# Fitting a two-helix minibinder to a ribbon-helix-helix protein

The surface this binder covers is mostly helical: a hydrophobic patch of phenylalanine, leucine and valine, bordered by charged side chains and loops. It belongs to the target, a ribbon-helix-helix domain-containing protein from Alphaproteobacteria.

Target sequence: MNFRRDHLLCKNVTINGHRTSLRLEQTFWDAFNEICQREELTVHQLFALIENHRQGSSRTSAVRTFIVNYLRAQVSKNNLHRKGNLSLILSEKFSGAGRDGVRDAEG

The binder has 73 residues and lays two helices across this patch.

Starting design: MSEIEEMEEMLEYFKKMFEKLFKIYKKRKESGDEDAEDLLKILILLKEVLDEFEEKIEEKKKEEKKKKKKKNN

Computed backbone of the complex, before any changes:
């Protein structure tokens, strides 16, 4: 029973007008769809946002990272119903390196 | 549904997600699948987030107890 590719689901998706295939675990597909519902985005819209911020990583890695960073943004802001700032979430892949807080407003 | 109950439901969902992915990671590592390393990086990140979430829930529970004490006094 474990000779399948470890619950990887390969789906054909359209990203910025180009069809491509994306291999992602079912549990990540489920989370991705949940985020779409919460943010009131289509699957294609969210993929486009992720792709526009993807740099040197694979599409699978970019989607996995986005999903986990989305959760972190909910925790860090202490706000369960906040529609996320997706641009900020997408840029947080380097947050561990420069996370000094904005405790002082300069002014 | 209370804010804490919503947080606990979200935490439970992502804990189940972590457990599923960890089983997958172990199988891929045993088979020498190179994707195991990428999955491990994601699991480490997710574990950090789950720990942060648990801490936030405990903080919220303490805040609610303090508010109930003030109201009852």

Helix 1 runs past target residues L80, L71, F28, T27 and E25, while helix 2 follows the target from R64 to V75. All structures and binding outcomes here come from computation, and none has been measured. Each round mutates the best design so far, the incumbent, and is judged against it. Mutations always refer to the binder.

## Round 1: Y13K/L46F

Y13K/L46F gives a better predicted binder. On helix 1, Y13 only grazes the target, whereas lysine forms a salt bridge with target E34. On helix 2, phenylalanine keeps the leucine's contact with target V68 and also reaches L71, although binder I42 loses target F28. Either the charge pairing or the wider hydrophobic coverage could explain the gain. Both mutations carry forward.

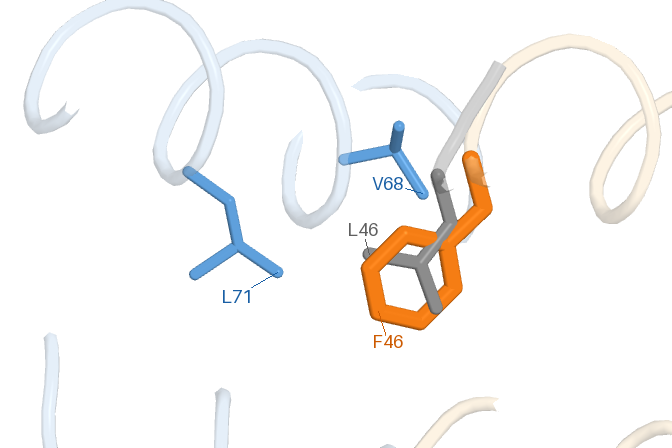
L46F beside target V68 and L71, with the old side chain gray, the new one orange and target residues blue. Dashes in these pictures mark polar contacts in a single prediction; the text follows the consensus of the predictions, so the two can differ.

## Round 2: R28D/I42T/K60A

R28D/I42T/K60A is predicted to be neutral. R28 forms a salt bridge with target E25 but sits near the like-charged R64. Aspartate instead hydrogen-bonds to target H7 and brings a negative charge close to E25. T42 keeps target R64 and trades T65 for F28, while A60 gives up a faint touch on target N78. Gains and losses may cancel, and the incumbent stays.

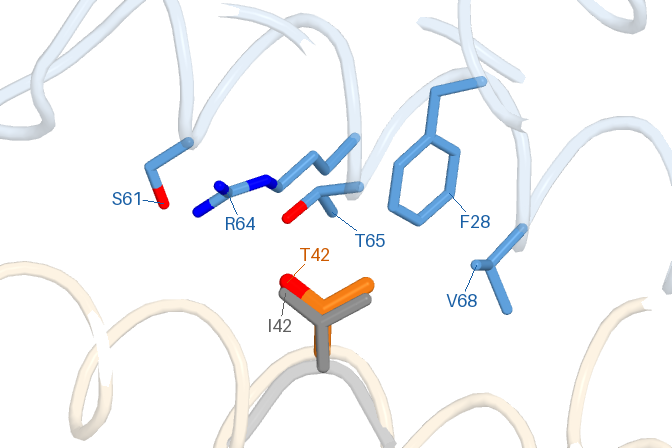
I42T among target F28, R64 and T65.

## Round 3: F14D/I42P/L45Q

With F14D/I42P/L45Q, the design is less likely to bind, by the model. The pose shifts: position 14 moves from target L71 to V75, position 42 leaves target R64 and T65 for V68, and Q45 loses the leucine's hold on V68. Polar groups probably suit this hydrophobic patch poorly, and proline can distort a helix, but their costs cannot be separated.

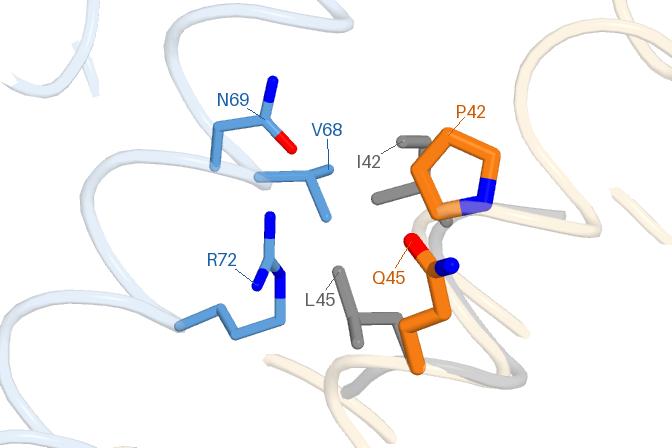
I42P and L45Q near target V68, N69 and R72, with the old binder laid onto the new pose.

## Round 4: F14W/R28Y

F14W/R28Y yields neither a better nor a poorer predicted binder. Tryptophan retains the contact with target L71 and extends to Q74 and V75. Tyrosine replaces the salt bridge to target E25 with a hydrogen bond and removes a positive charge near target R64. The broader coverage brings no net benefit, so neither mutation is kept.

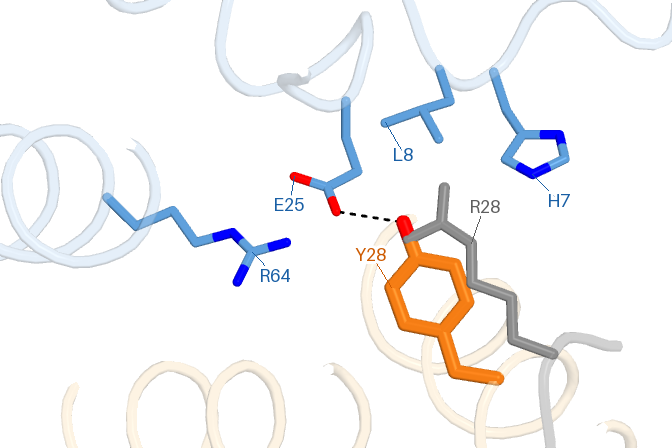
R28Y beside target H7, L8, E25 and R64.

## Round 5: E3A/K13F

The pair E3A/K13F is predicted to be deleterious. Alanine drops the hydrogen bond from binder E3 to target N78, and phenylalanine rests against target A31 in place of the lysine's salt bridge to E34. This fits the idea that position 13 is better served by a positive charge than by a ring, though E3A may contribute.

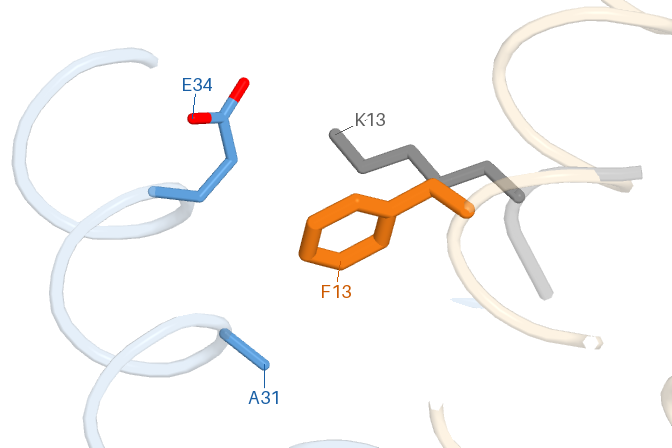
K13F next to target A31 and E34.

## Round 6: S31A/I42T

By the model, S31A/I42T leaves the design about as likely to bind. Position 31 has no lasting target contact as serine or alanine. T42 again exchanges target T65 for F28 while holding R64, suggesting that this partly polar site accepts a smaller branched side chain. The incumbent is unchanged.

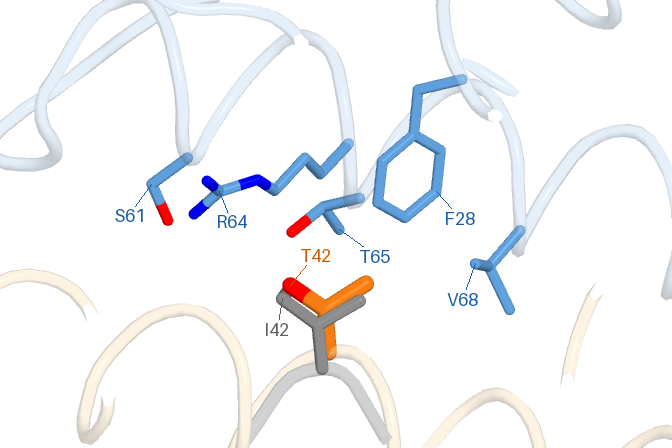
I42T with target F28, S61, R64, T65 and V68.

## Round 7: E48F/E52D

The predicted effect of E48F/E52D is neutral. Both glutamates on helix 2 form salt bridges with target R72, and neither replacement does: F48 finds no steady partner, and the shorter D52 just brushes target S76. The contacts alone would suggest a loss. Perhaps these bridges are worth little because water competes for the charges.

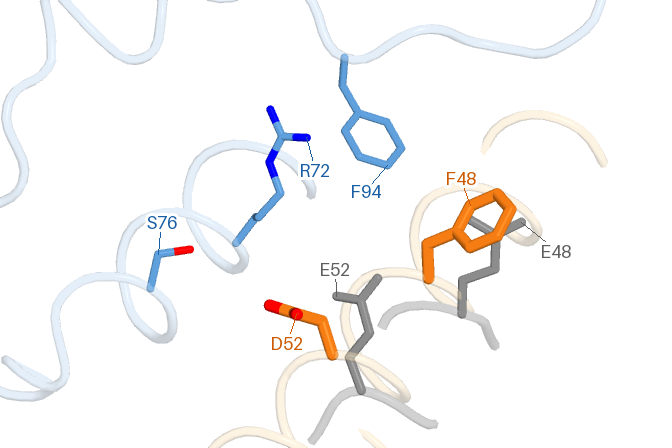
E48F and E52D near target R72, S76 and F94.

## Round 8: M10Q/F14W/K60A

M10Q/F14W/K60A makes a comparable predicted binder and is not adopted. M10 has no stable contact in the incumbent, whereas glutamine lies against target L80. W14 again spreads from target L71 to Q74 and V75, and A60 loses a marginal contact with target N78. As in round 4, touching more of this end of the patch brings no evident reward.

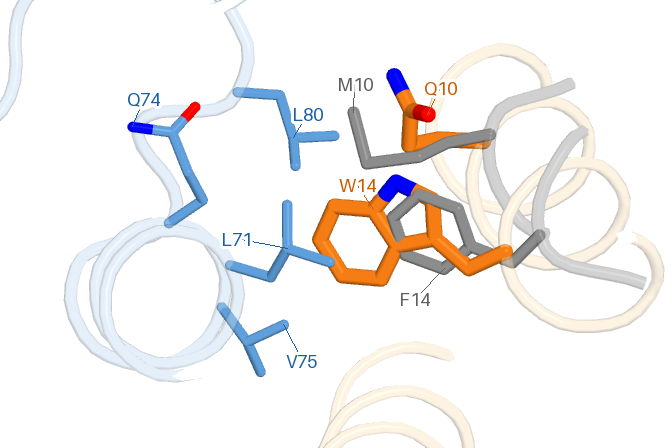
M10Q and F14W beside target L71, Q74, V75 and L80.

## Round 9: K13N/L39N

K13N/L39N produces a far poorer predicted binder. N13 loses the salt bridge to target E34. On helix 2, L39 leans on target R64, and asparagine hydrogen-bonds to it instead, while the bridge from binder D35 to that arginine disappears. The new hydrogen bond seems a poor exchange for nonpolar packing and charge pairing, although either mutation could dominate.

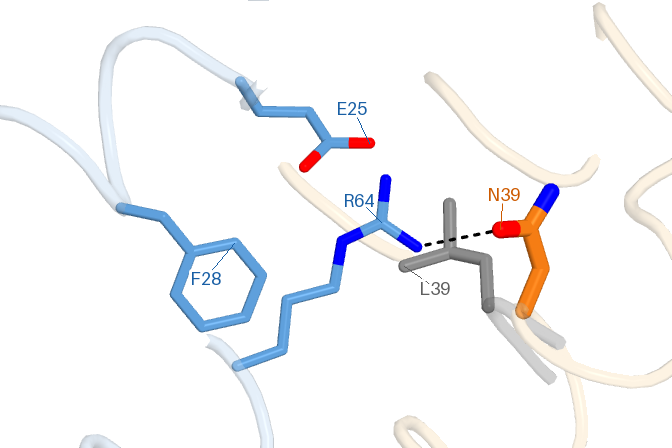
L39N among target E25, F28 and R64.

## Round 10: I42T/K60A

Together, I42T/K60A are predicted to be neutral. Threonine repeats its switch from target T65 to F28, and alanine removes only the lysine's glancing contact with target N78. Since round 2 differs only by R28D, that charge reversal also appears roughly neutral in this setting. The round 1 design remains the incumbent.

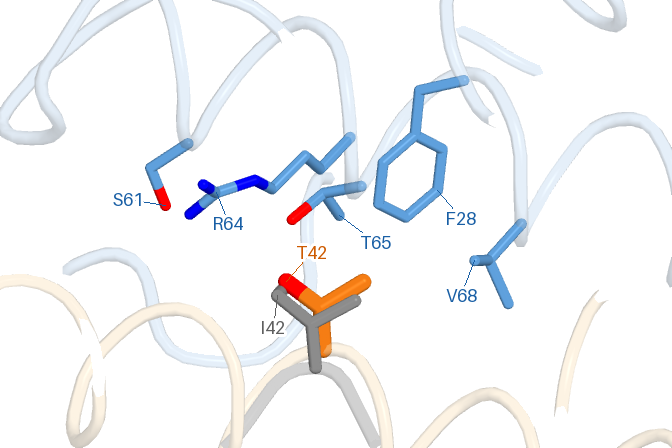
I42T against target F28, R64 and T65.

## Round 11: K20V/L21Y/R28K

K20V/L21Y/R28K makes the design more likely to bind, by the model. K20 hardly reaches target T27, whereas valine sits against both T27 and R5. Y21 keeps the leucine's contacts with target T27 and F28 but not E25, and K28 preserves the salt bridge to E25. Binder K23 now pairs with target D6, though near the like-charged R4, and binder M17 moves from target T27 to L71.

Helix 1 may fit the target's N-terminal loop more closely, but no single mutation can take the credit. All three join the incumbent.

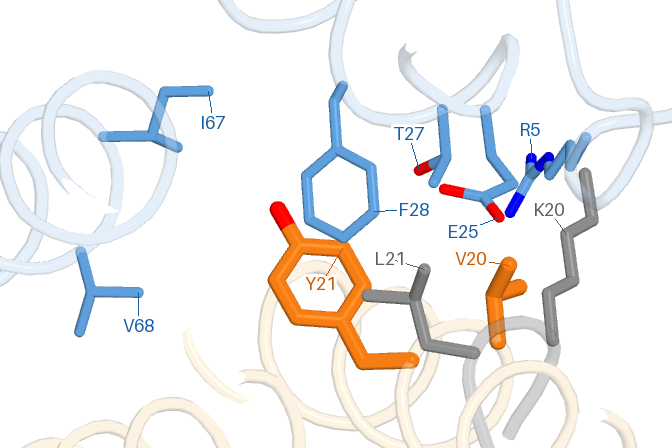
K20V and L21Y near target R5, E25, T27 and F28.

## Round 12: D35S/F53V

D35S/F53V is predicted to be strongly deleterious. In the incumbent, D35 forms a salt bridge with target R64, and F53 covers target V75. The variant cannot be placed reliably, so its contacts are unknown. Removing a charge at one end of helix 2's contact face and shrinking a hydrophobic residue at the other plausibly loosens both.

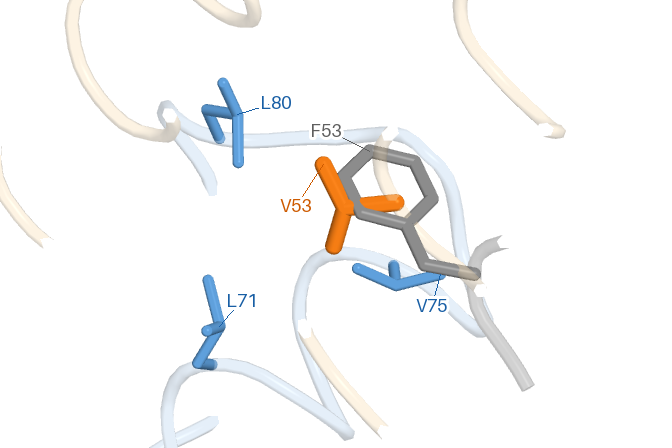
F53V with target L71, V75 and L80.

## Round 13: E3Y/Y21F/F53M

A much poorer predicted binder results from E3Y/Y21F/F53M. Y3 lies against target N78 and hydrogen-bonds to it, where glutamate only skims it. F21 still meets target T27 and F28, and M53 still meets target V75. These contacts do not explain the drop, though the lost hydroxyl at 21 or the lost ring at 53 could matter.

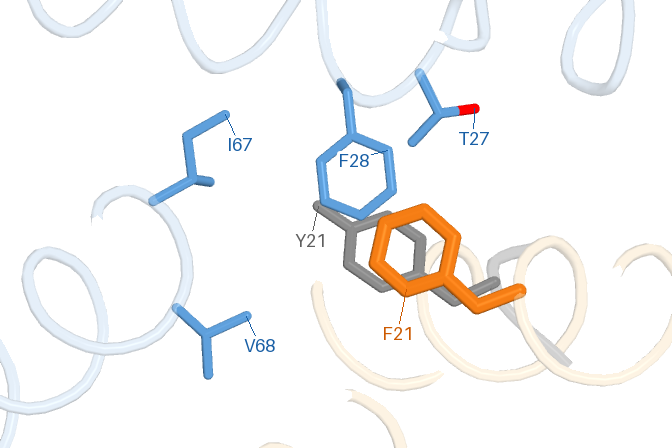
Y21F beside target T27, F28, I67 and V68.

## Round 14: I24R/F53Y/E55Q

After I24R/F53Y/E55Q, the design is far less likely to bind, by the model. It adopts a different pose. R24 loses the isoleucine's packing against target D6 and E25, and position 53 leaves target V75 for F28 and R64, with a hydrogen bond to T65. Position 55 has no steady contact either way, so added polarity at 24 or 53 is the likelier cause.

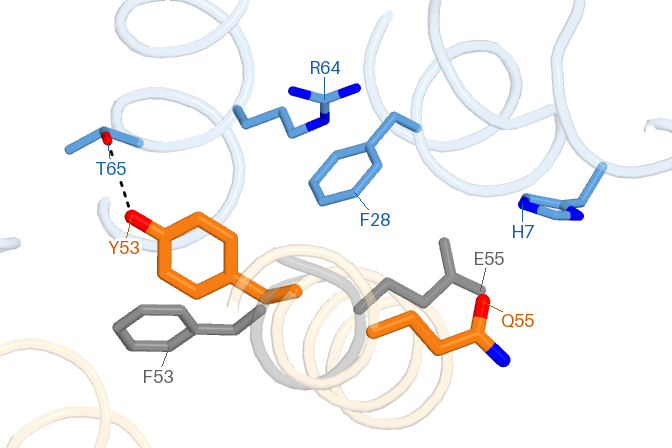
F53Y and E55Q with target H7, F28, R64 and T65, the old binder overlaid on the new pose.

## Round 15: M17F/V49L

The prediction for M17F/V49L is severely deleterious. M17 rests on target L71 and V49 on target R72 in the incumbent, but no dependable pose emerges for the variant. Both replacements are hydrophobic and larger, so crowding at the interface or between the binder's helices is a reasonable guess.

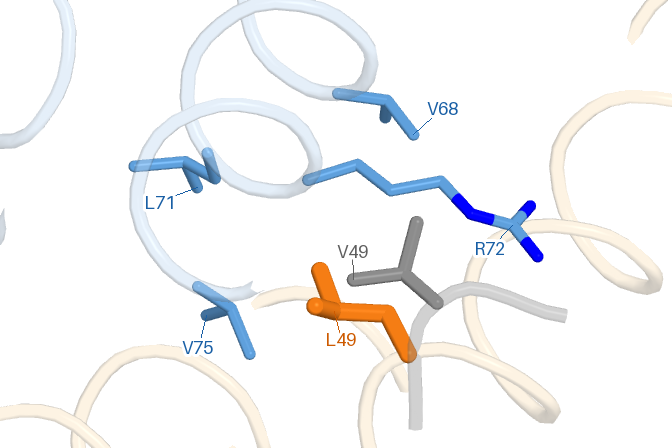
V49L near target V68, L71, R72 and V75.

## Round 16: D35Y/I42R/L45Y

The D35Y/I42R/L45Y variant is a far poorer predicted binder. Its placement is uncertain, leaving only the old contacts to reason from. D35Y removes an acidic partner of target R64, I42R puts a positive charge where isoleucine touches that same arginine, and L45Y adds bulk at target V68. Repulsion and crowding may both contribute.

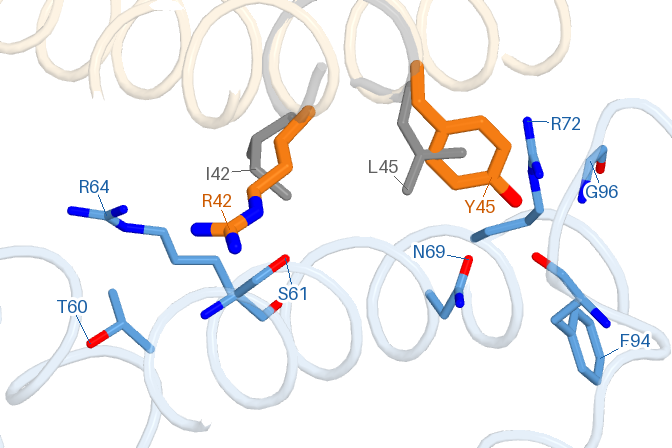
I42R and L45Y near target S61, R64, N69 and R72, with the variant laid onto the incumbent's pose.

## What the target wants from a binder

The best design is the round 11 incumbent, which carries Y13K/K20V/L21Y/R28K/L46F and is a far better predicted binder than the start.

Final design: MSEIEEMEEMLEKFKKMFEVYFKIYKKKKESGDEDAEDLLKILILFKEVLDEFEEKIEEKKKEEKKKKKKKNN

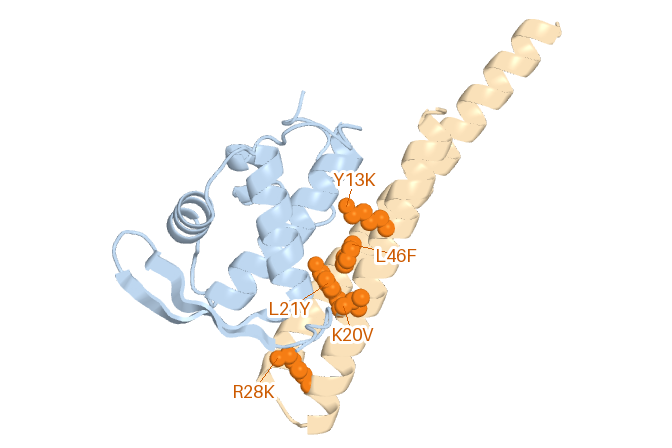
The final complex, with the target pale blue, the binder pale orange and side chains that differ from the start as orange spheres.

The predictions favor a hydrophobic center of well-matched size. Binder F14, M17, L45 and F46 cover target V68 and L71, F53 covers target V75, and L39 and I42 lie along target R64. Toward the target's N-terminal loop and T27, they favor branched nonpolar residues at binder positions 20 and 24, with tyrosine at 21.

Around this center, the favored design pairs opposite charges: binder K13 with target E34, K23 and K27 with target D6, K28 with target E25, and D35 and D38 with target R64. Every variant that replaces K13 or D35 is a poorer predicted binder, whereas the bridges to target R72 and E25 appear dispensable. Tryptophan at binder position 14 and threonine at 42 seem tolerated.

The predictions argue against combinations that enlarge binder positions 17 and 49, put proline or arginine at 42, make 14, 24, 39 or 45 strongly polar, or replace F53. Because these mutations all arrive with others, each preference remains an inference.